Scientist: The target is the chloroplast small ribosomal subunit protein uS8c of green plants: MHTIADTLTRIRNAQLRKARYVLIPKTNMAKQLVMILSNEGFLEGVEELSQKTQKVSQHFLRVSLPEQSQTTKAKPHVMKVVSRPGCRVYVNCKNIPTPRQNMSVCILSTSKGLLTNKEARLLGVGGEVLCTIW

The starting design is a 92-residue minibinder: PSEELLSDFMEAVVDRVAEYLKASPGERERVTRDAARELIGRARSRDAVESAFMAIDAGRAYVEEQGGDPDGLAMLDELEERFERLAERKFQ

Predicted complex (target, then binder):
């Protein structure tokens, strides 16, 4: 995986240009991340794609982004990386963040894989806080 | 956007990255500019613009698979910026 941050950056850049889709290289971590984002309503869907050219044979996740209607004035979601190589952030199950922004979600890396703050709390596990989305 | 359209754009992007990496430093801006003009010339609809952006994303994956040459990644960033500006003018 290029990093969780790389995946979020590709998604954010696509949102800023009001794209309907973005391609993410298929890795286990990227798949878990975009599946969570889709289940939480930040993405419209995720499809696996195999693409082949004369020089490239690669597997991708085609991520469908929410339509940004010019009539609704809906704001793009904000995605913030929390844990970085120079500043890792870990929590136990009692200290899982409840982000104060409306409709926000934290994603944690746990022994059970990537989980939202709600899922990690229900399962009683802590982990590394990767990002917050609102 | 069809799989064939995406594949055509991906092939073009990969070829231009390869050309860029082989080019002398003095020729690299021309290669990047020509690549952006090629993509916009082939982008006949907003769906084609989407396929071209996805192809640039795939180009980044290609460069990373080849060892992550920072010059190739930088070229693709500039290509995306140039293409975005051209697409805005073409499809206001």
């Amino acid at each position: 995986m290029h990093t969780i941050a790389d995946t979020l950056t590709r998604i954010r850049n696509a949102q800023l240009r009001k794209a309907r889709y973005v391609l993410i290289p298929k890795t286990n971590m990227a798949k878990q991340l975009v599946m969570i984002l889709s289940n939480e309503g930040f993405l419209e869907g995720v499809e696996e794609l195999s693409q082949k050219t004369q020089k490239v044979s690669q597997h991708f996740l085609r991520v469908s982004l929410p339509e940004q209607s010019q009539t609704t004035k809906a704001k793009p979601h904000v995605m913030k990386v929390v844990s970085r190589p120079g500043c890792r952030v870990y929590v136990n199950c009692k200290n899982i963040p409840t982000p104060r922004q409306n409709m926000s979600v934290c994603i944690l890396s746990t022994s059970k894989g990537l989980l939202t703050n709600k899922e990690a709390r229900l399962l009683g596990v802590g982990g590394e806080v990767l990002c917050t989305i609102w | 956007p069809s799989e064939e359209l995406l594949s055509d754009f991906m092939e073009a992007v990969v070829d231009r990255v390869a050309e860029y990496l082989k080019a002398s430093p003095g020729e690299r801006e021309r290669v990047t500019r020509d690549a952006a003009r090629e993509l916009i010339g082939r982008a006949r609809s907003r769906d084609a613009v989407e396929s071209a952006f996805m192809a640039i994303d795939a180009g980044r994956a290609y460069v990373e698979e080849q060892g992550g040459d920072p010059d190739g990644l930088a070229m693709l960033d500039e290509l995306e910026e140039r293409f975005e500006r051209l697409a805005e003018r073409k499809f206001q």

How does it sit on the target?

Colleague: Binder helix 1 lies along the target's Gln51 to Lys55. Helix 3 runs across the target's Arg17, Leu23 and Phe60, among others, and helix 4 adds a salt bridge to Arg17. All the structures and effects we discuss are model predictions, plausible but unverified by measurement.

Scientist: Does S51N make this binder stickier to the target?

Colleague: Yes, it is predicted to be stickier. Neither serine nor asparagine at this helix 3 position keeps a steady hold on the target, and binder Met54 loses its contact with target Tyr21, so the contacts don't explain the gain. This candidate becomes the current lead.

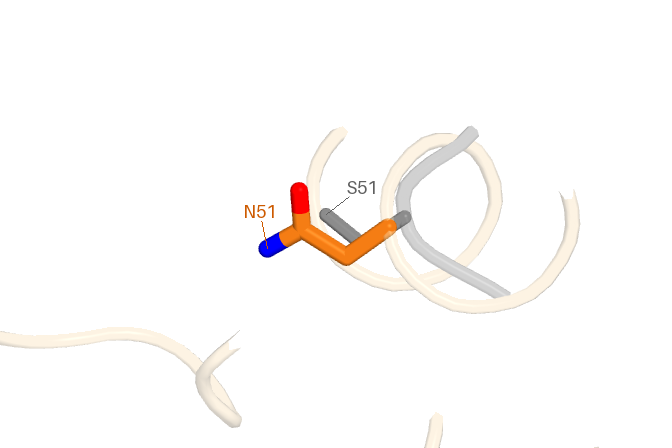
S51N, with the old side chain gray and the new one orange; target residues, blue in these close-ups, are too distant to appear here. Throughout, dashed lines are the polar contacts of just the one model drawn; the text follows the consensus of the predictions, so the two can differ.

Scientist: Frankly, is E80F bad news for binding?

Colleague: Yes, predicted binding suffers badly. Glu80, on binder helix 4, forms the salt bridge to target Arg17, and with phenylalanine the model finds no reliable placement for the binder. Losing that charge pair is a likely cause, so Glu80 stays.

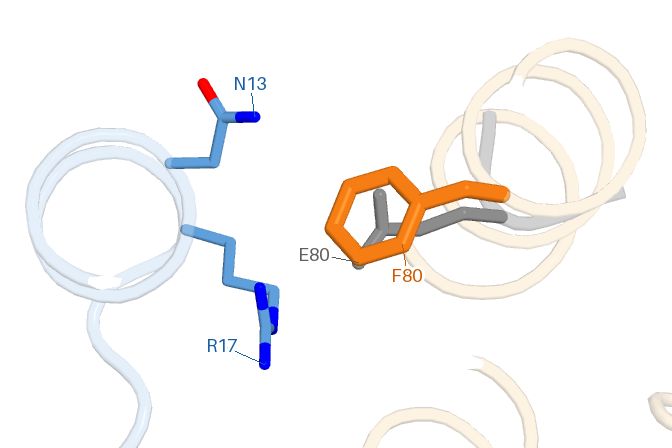
E80F beside target Asn13 and Arg17.

Scientist: Does M10I reduce the binder's affinity for the target?

Colleague: No, it raises the predicted affinity. In the current lead, Met10 on helix 1 touches target Gln51, Thr53 and Val56, whereas isoleucine keeps only Gln51. However, binder Glu11 gains a hydrogen bond to the target's Gln54 backbone, and the backbone of binder Ala58 gains one to target Gln58, which loses its contacts with binder Glu65. The shorter side chain may let its neighbors settle better. Ile10 joins Asn51 in the current lead.

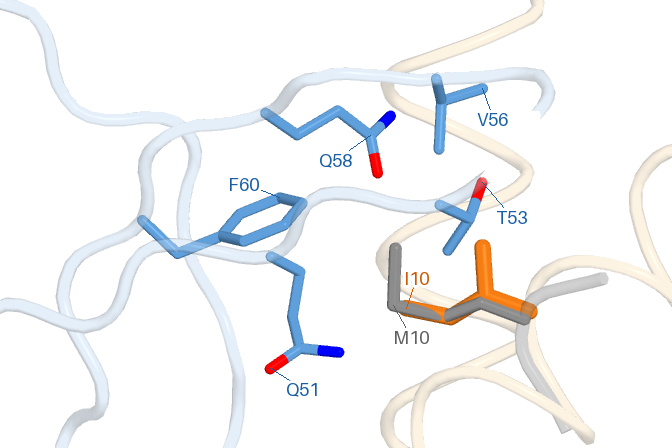
M10I with target Gln51, Thr53, Val56, Gln58 and Phe60.

Scientist: Can A61G be regarded as beneficial for engaging the target?

Colleague: No, it is predicted to be detrimental. Ala61, on helix 3, rests against target Phe60, and glycine loses that contact. The binder shifts, gaining some helix 1 packing but losing hydrogen bonds to the target's Gln54 and Arg20 backbones. The alanine methyl probably helps seat the helix.

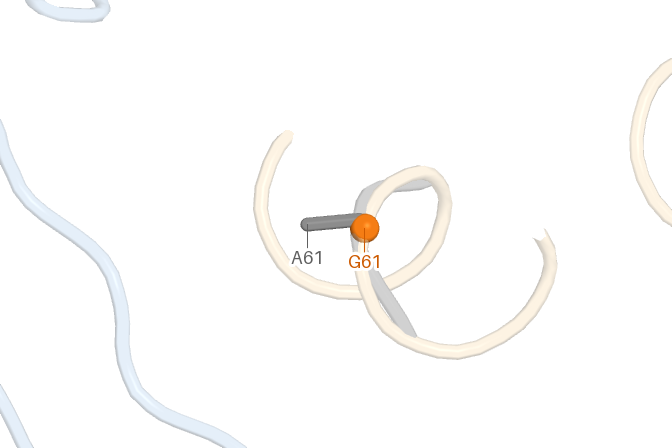
A61G, with the old binder laid onto the new pose and no target residue near enough to draw.

Scientist: Does A61V make the binder stickier?

Colleague: No, far less sticky in the prediction. Valine touches target Pro25 as well as Phe60, but binder Asp57 comes off target Leu23. A branched side chain may be too bulky here, and valine also suits helices less well. The current lead keeps Ala61.

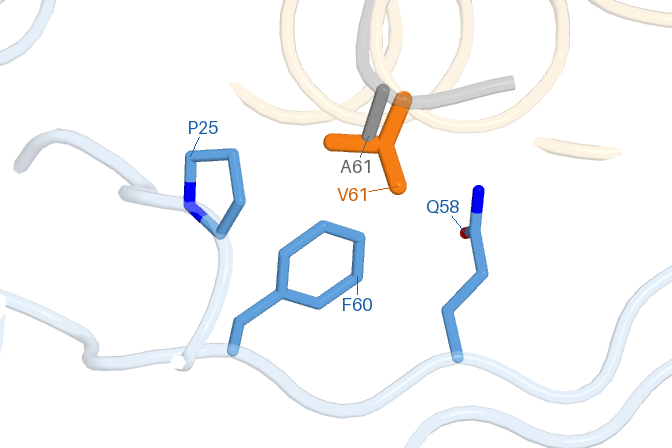
A61V with target Pro25, Gln58 and Phe60.

Scientist: Is A58G bad news for binding?

Colleague: Yes, binding is expected to suffer. Glycine at this helix 3 position retains the backbone hydrogen bond to target Gln58 but loses alanine's packing against target Phe60. That small hydrophobic contact seems to matter, though glycine may also loosen the helix.

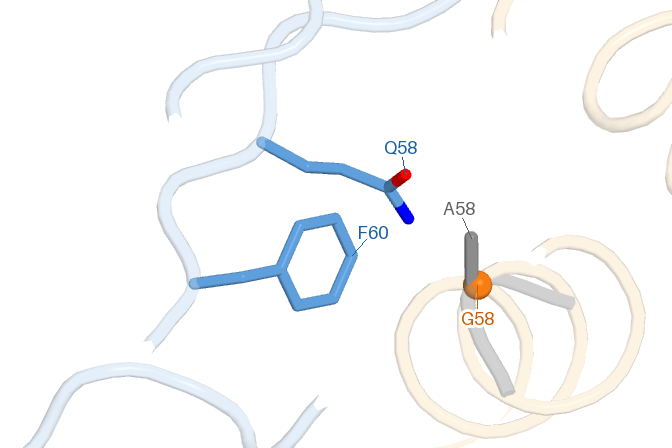
A58G with target Gln58 and Phe60.

Scientist: Does E80K reduce affinity?

Colleague: Yes, it sharply reduces the predicted affinity. The salt bridge to target Arg17 disappears, and lysine puts a positive charge near target Arg10. The binder moves, making some new contacts but losing its hydrogen bonds to the target's Arg20 and Gln54 backbones. Taken with phenylalanine, this suggests that the arginine-rich patch needs an acidic partner here.

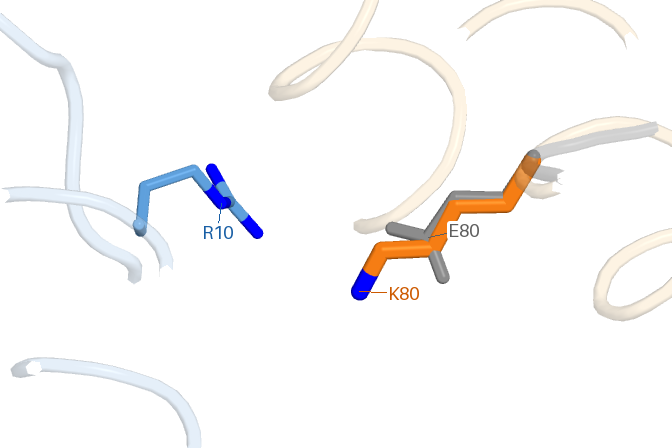
E80K near target Arg10, with the old binder laid onto the new pose.

Scientist: Can E11L be considered beneficial?

Colleague: No, it is predicted to be inconsequential. Glu11, on helix 1, touches target Thr53 and hydrogen-bonds to the Gln54 backbone. Leucine cannot make that bond, but packs against both Thr53 and Lys55 of the target, which may be an even trade. The current lead is unchanged.

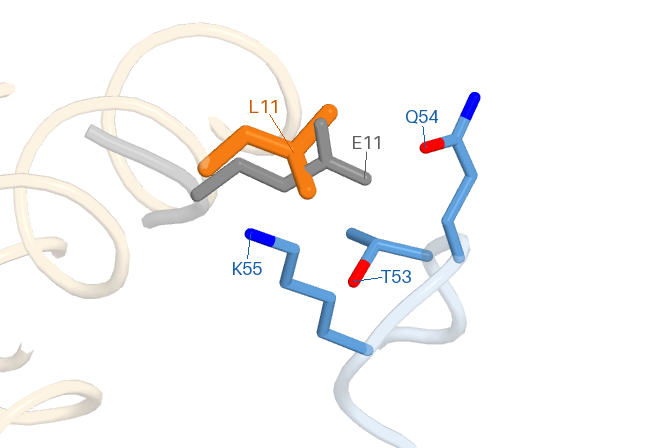
E11L with target Thr53, Gln54 and Lys55.

Scientist: Does F53I make it stickier?

Colleague: No, it is modelled as much less sticky. Phe53, on helix 3, lies against target Arg17, and with isoleucine no dependable binding arrangement emerges. An aromatic ring offers arginine a flat face and possibly a cation–pi interaction, which isoleucine cannot supply.

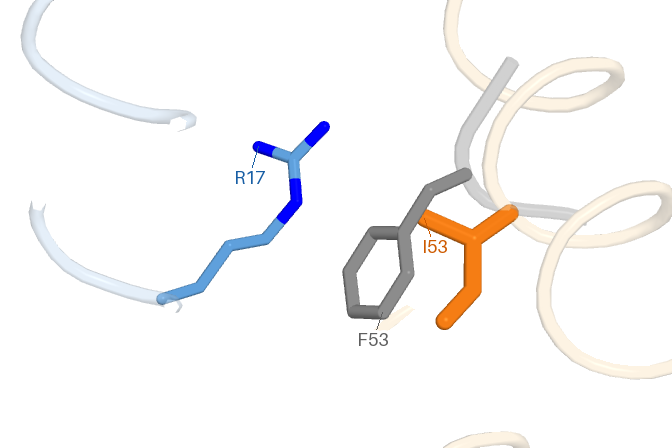
F53I beside target Arg17.

Scientist: Is E64I bad news for binding?

Colleague: No, the prediction is neutral. Glu64, on helix 3, has no lasting target contact. Isoleucine reaches target Met1, while binder Glu50 loses its packing against target Arg20. The new hydrophobic contact brings no net gain, and the substitution isn't kept.

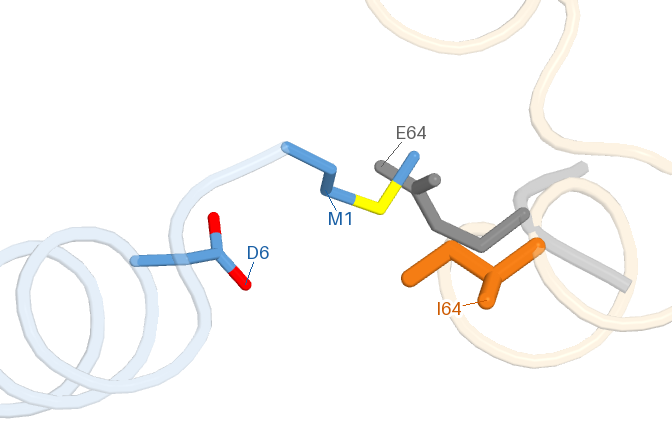
E64I with target Met1 and Asp6.

Scientist: Does V14N reduce affinity?

Colleague: No, it leaves predicted affinity about as it is. Valine and asparagine both merely graze target Val56 from helix 1, which may be why a polar residue is tolerated. Binder Ile10 picks up target Thr53 and binder Glu64 picks up target Met1, without a clear payoff. Val14 stays.

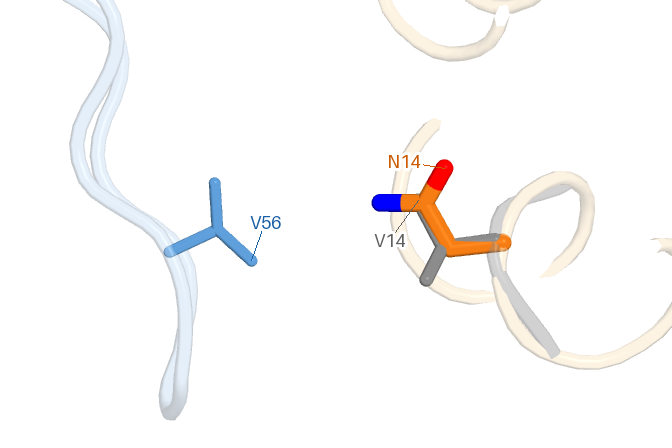
V14N beside target Val56.

Scientist: Can A58R be regarded as beneficial?

Colleague: No, it is predicted to be severely detrimental. Alanine fits against target Phe60, with its backbone bonded to target Gln58, while arginine leaves the model unsure where the binder sits. There is probably no room for a long, charged side chain.

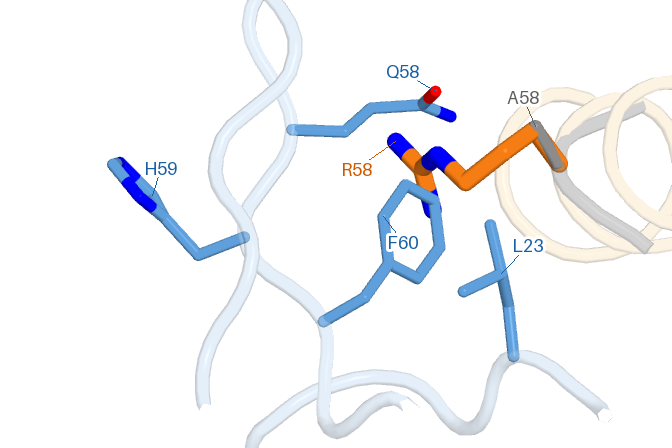
A58R laid onto the earlier design's pose, with target Leu23, Gln58, His59 and Phe60.

Scientist: Does A58F make the binder stickier?

Colleague: No, far less sticky by prediction, again with no trustworthy placement. Phenylalanine is hydrophobic like the target's Phe60, so size looks like the problem it shares with arginine. Since glycine also does worse, alanine seems to fill this space well and stays in the current lead.

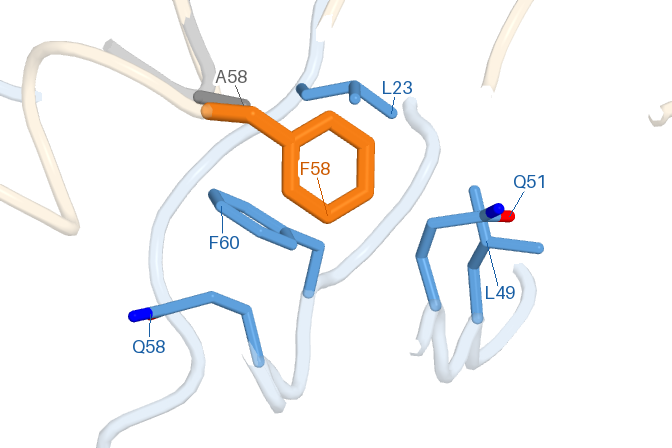
A58F with target Leu23, Leu49, Gln51, Gln58 and Phe60.

Scientist: Is D47E bad news for binding?

Colleague: No, it's neutral news in the model. Asp47, on helix 3, forms a salt bridge with target Arg20, and the longer glutamate holds no steady contact. That bridge apparently contributes little, unlike the one from binder Glu80. The substitution isn't carried forward.

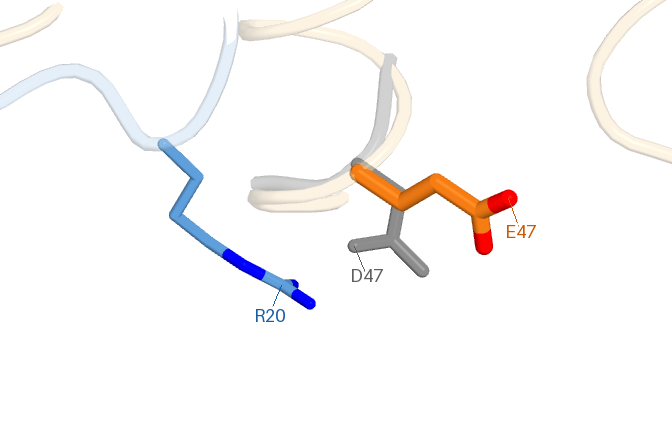
D47E beside target Arg20.

Scientist: Does Y62S reduce affinity?

Colleague: Yes, it reduces the computed affinity. Tyr62, on helix 3, packs against target Val56, whereas serine only brushes the target's Val56 and Gln58. A large side chain is probably needed to span the gap to that loop, so tyrosine stays.

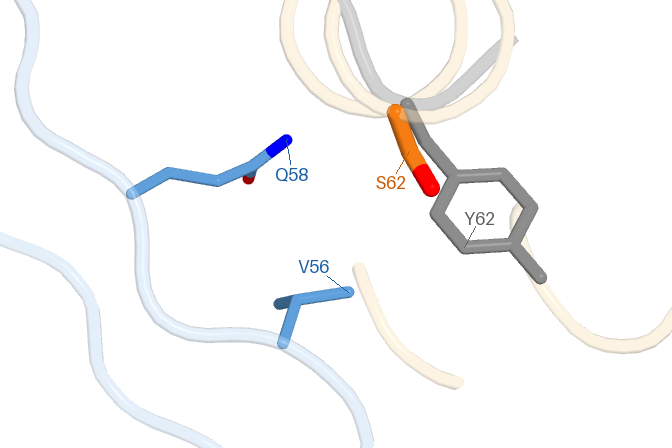
Y62S with target Val56 and Gln58.

Scientist: Can E11D be considered beneficial for engaging the target?

Colleague: Yes, it is predicted to be beneficial. Aspartate keeps glutamate's hydrogen bond to the target's Gln54 backbone, adds bonds to Thr53 and the Lys55 backbone, and packs against Lys55. Binder Ser7 and Ile10 also gain contact with target Thr53. The shorter acid seems to fit this loop more closely, adding hydrogen bonds where leucine only swaps one for packing. This becomes the current lead.

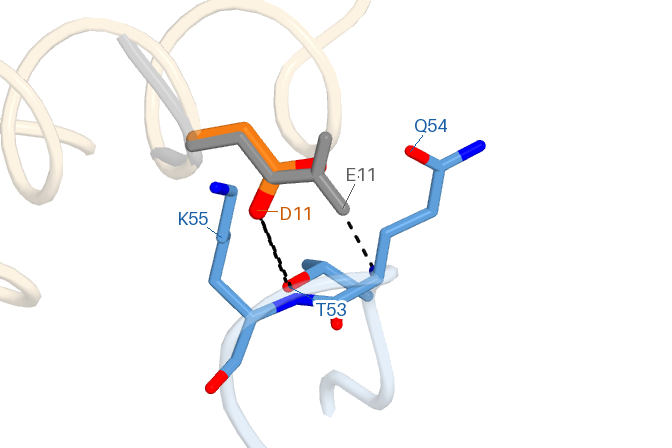
E11D with target Thr53, Gln54 and Lys55.

Scientist: Which design comes out best overall?

Colleague: The one with S51N+M10I+E11D. It is predicted to bind far better than the starting design, and the model is confident about its interface. Its sequence is: PSEELLSDFIDAVVDRVAEYLKASPGERERVTRDAARELIGRARSRDAVENAFMAIDAGRAYVEEQGGDPDGLAMLDELEERFERLAERKFQ

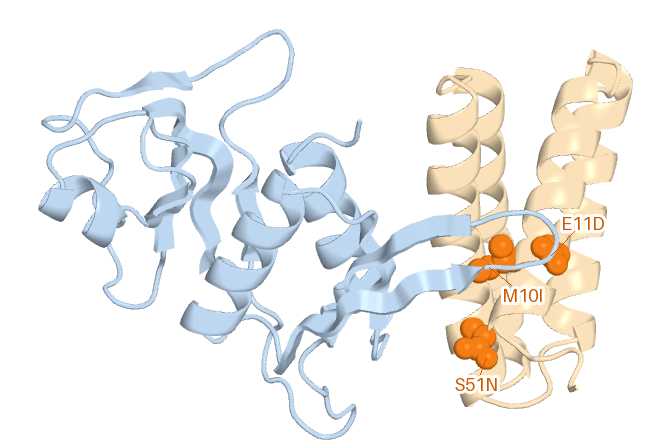
The final complex, with the target pale blue, the binder pale orange and the side chains that differ from the start as orange spheres.

Scientist: So what does this target want from a binder?

Colleague: At the target's Arg17, the predictions favor an aromatic ring from binder position 53 and an acid from position 80. Against target Phe60, they favor alanine at both 58 and 61, with the large Tyr62 alongside reaching target Val56. At the target's Thr53 to Lys55 loop, they favor a short hydrogen-bond acceptor, Asp11, with isoleucine rather than methionine at 10. Asparagine is preferred at binder position 51 for reasons that remain unclear, while positions 14, 47 and 64 tolerate the substitutions tried.

The predictions argue against giving up the ring at 53 or the acid at 80, placing lysine at 80 near the target's arginines, or shrinking Tyr62 to serine. At 58 and 61, they disfavor glycine, and the bulkier side chains tried fare worse still.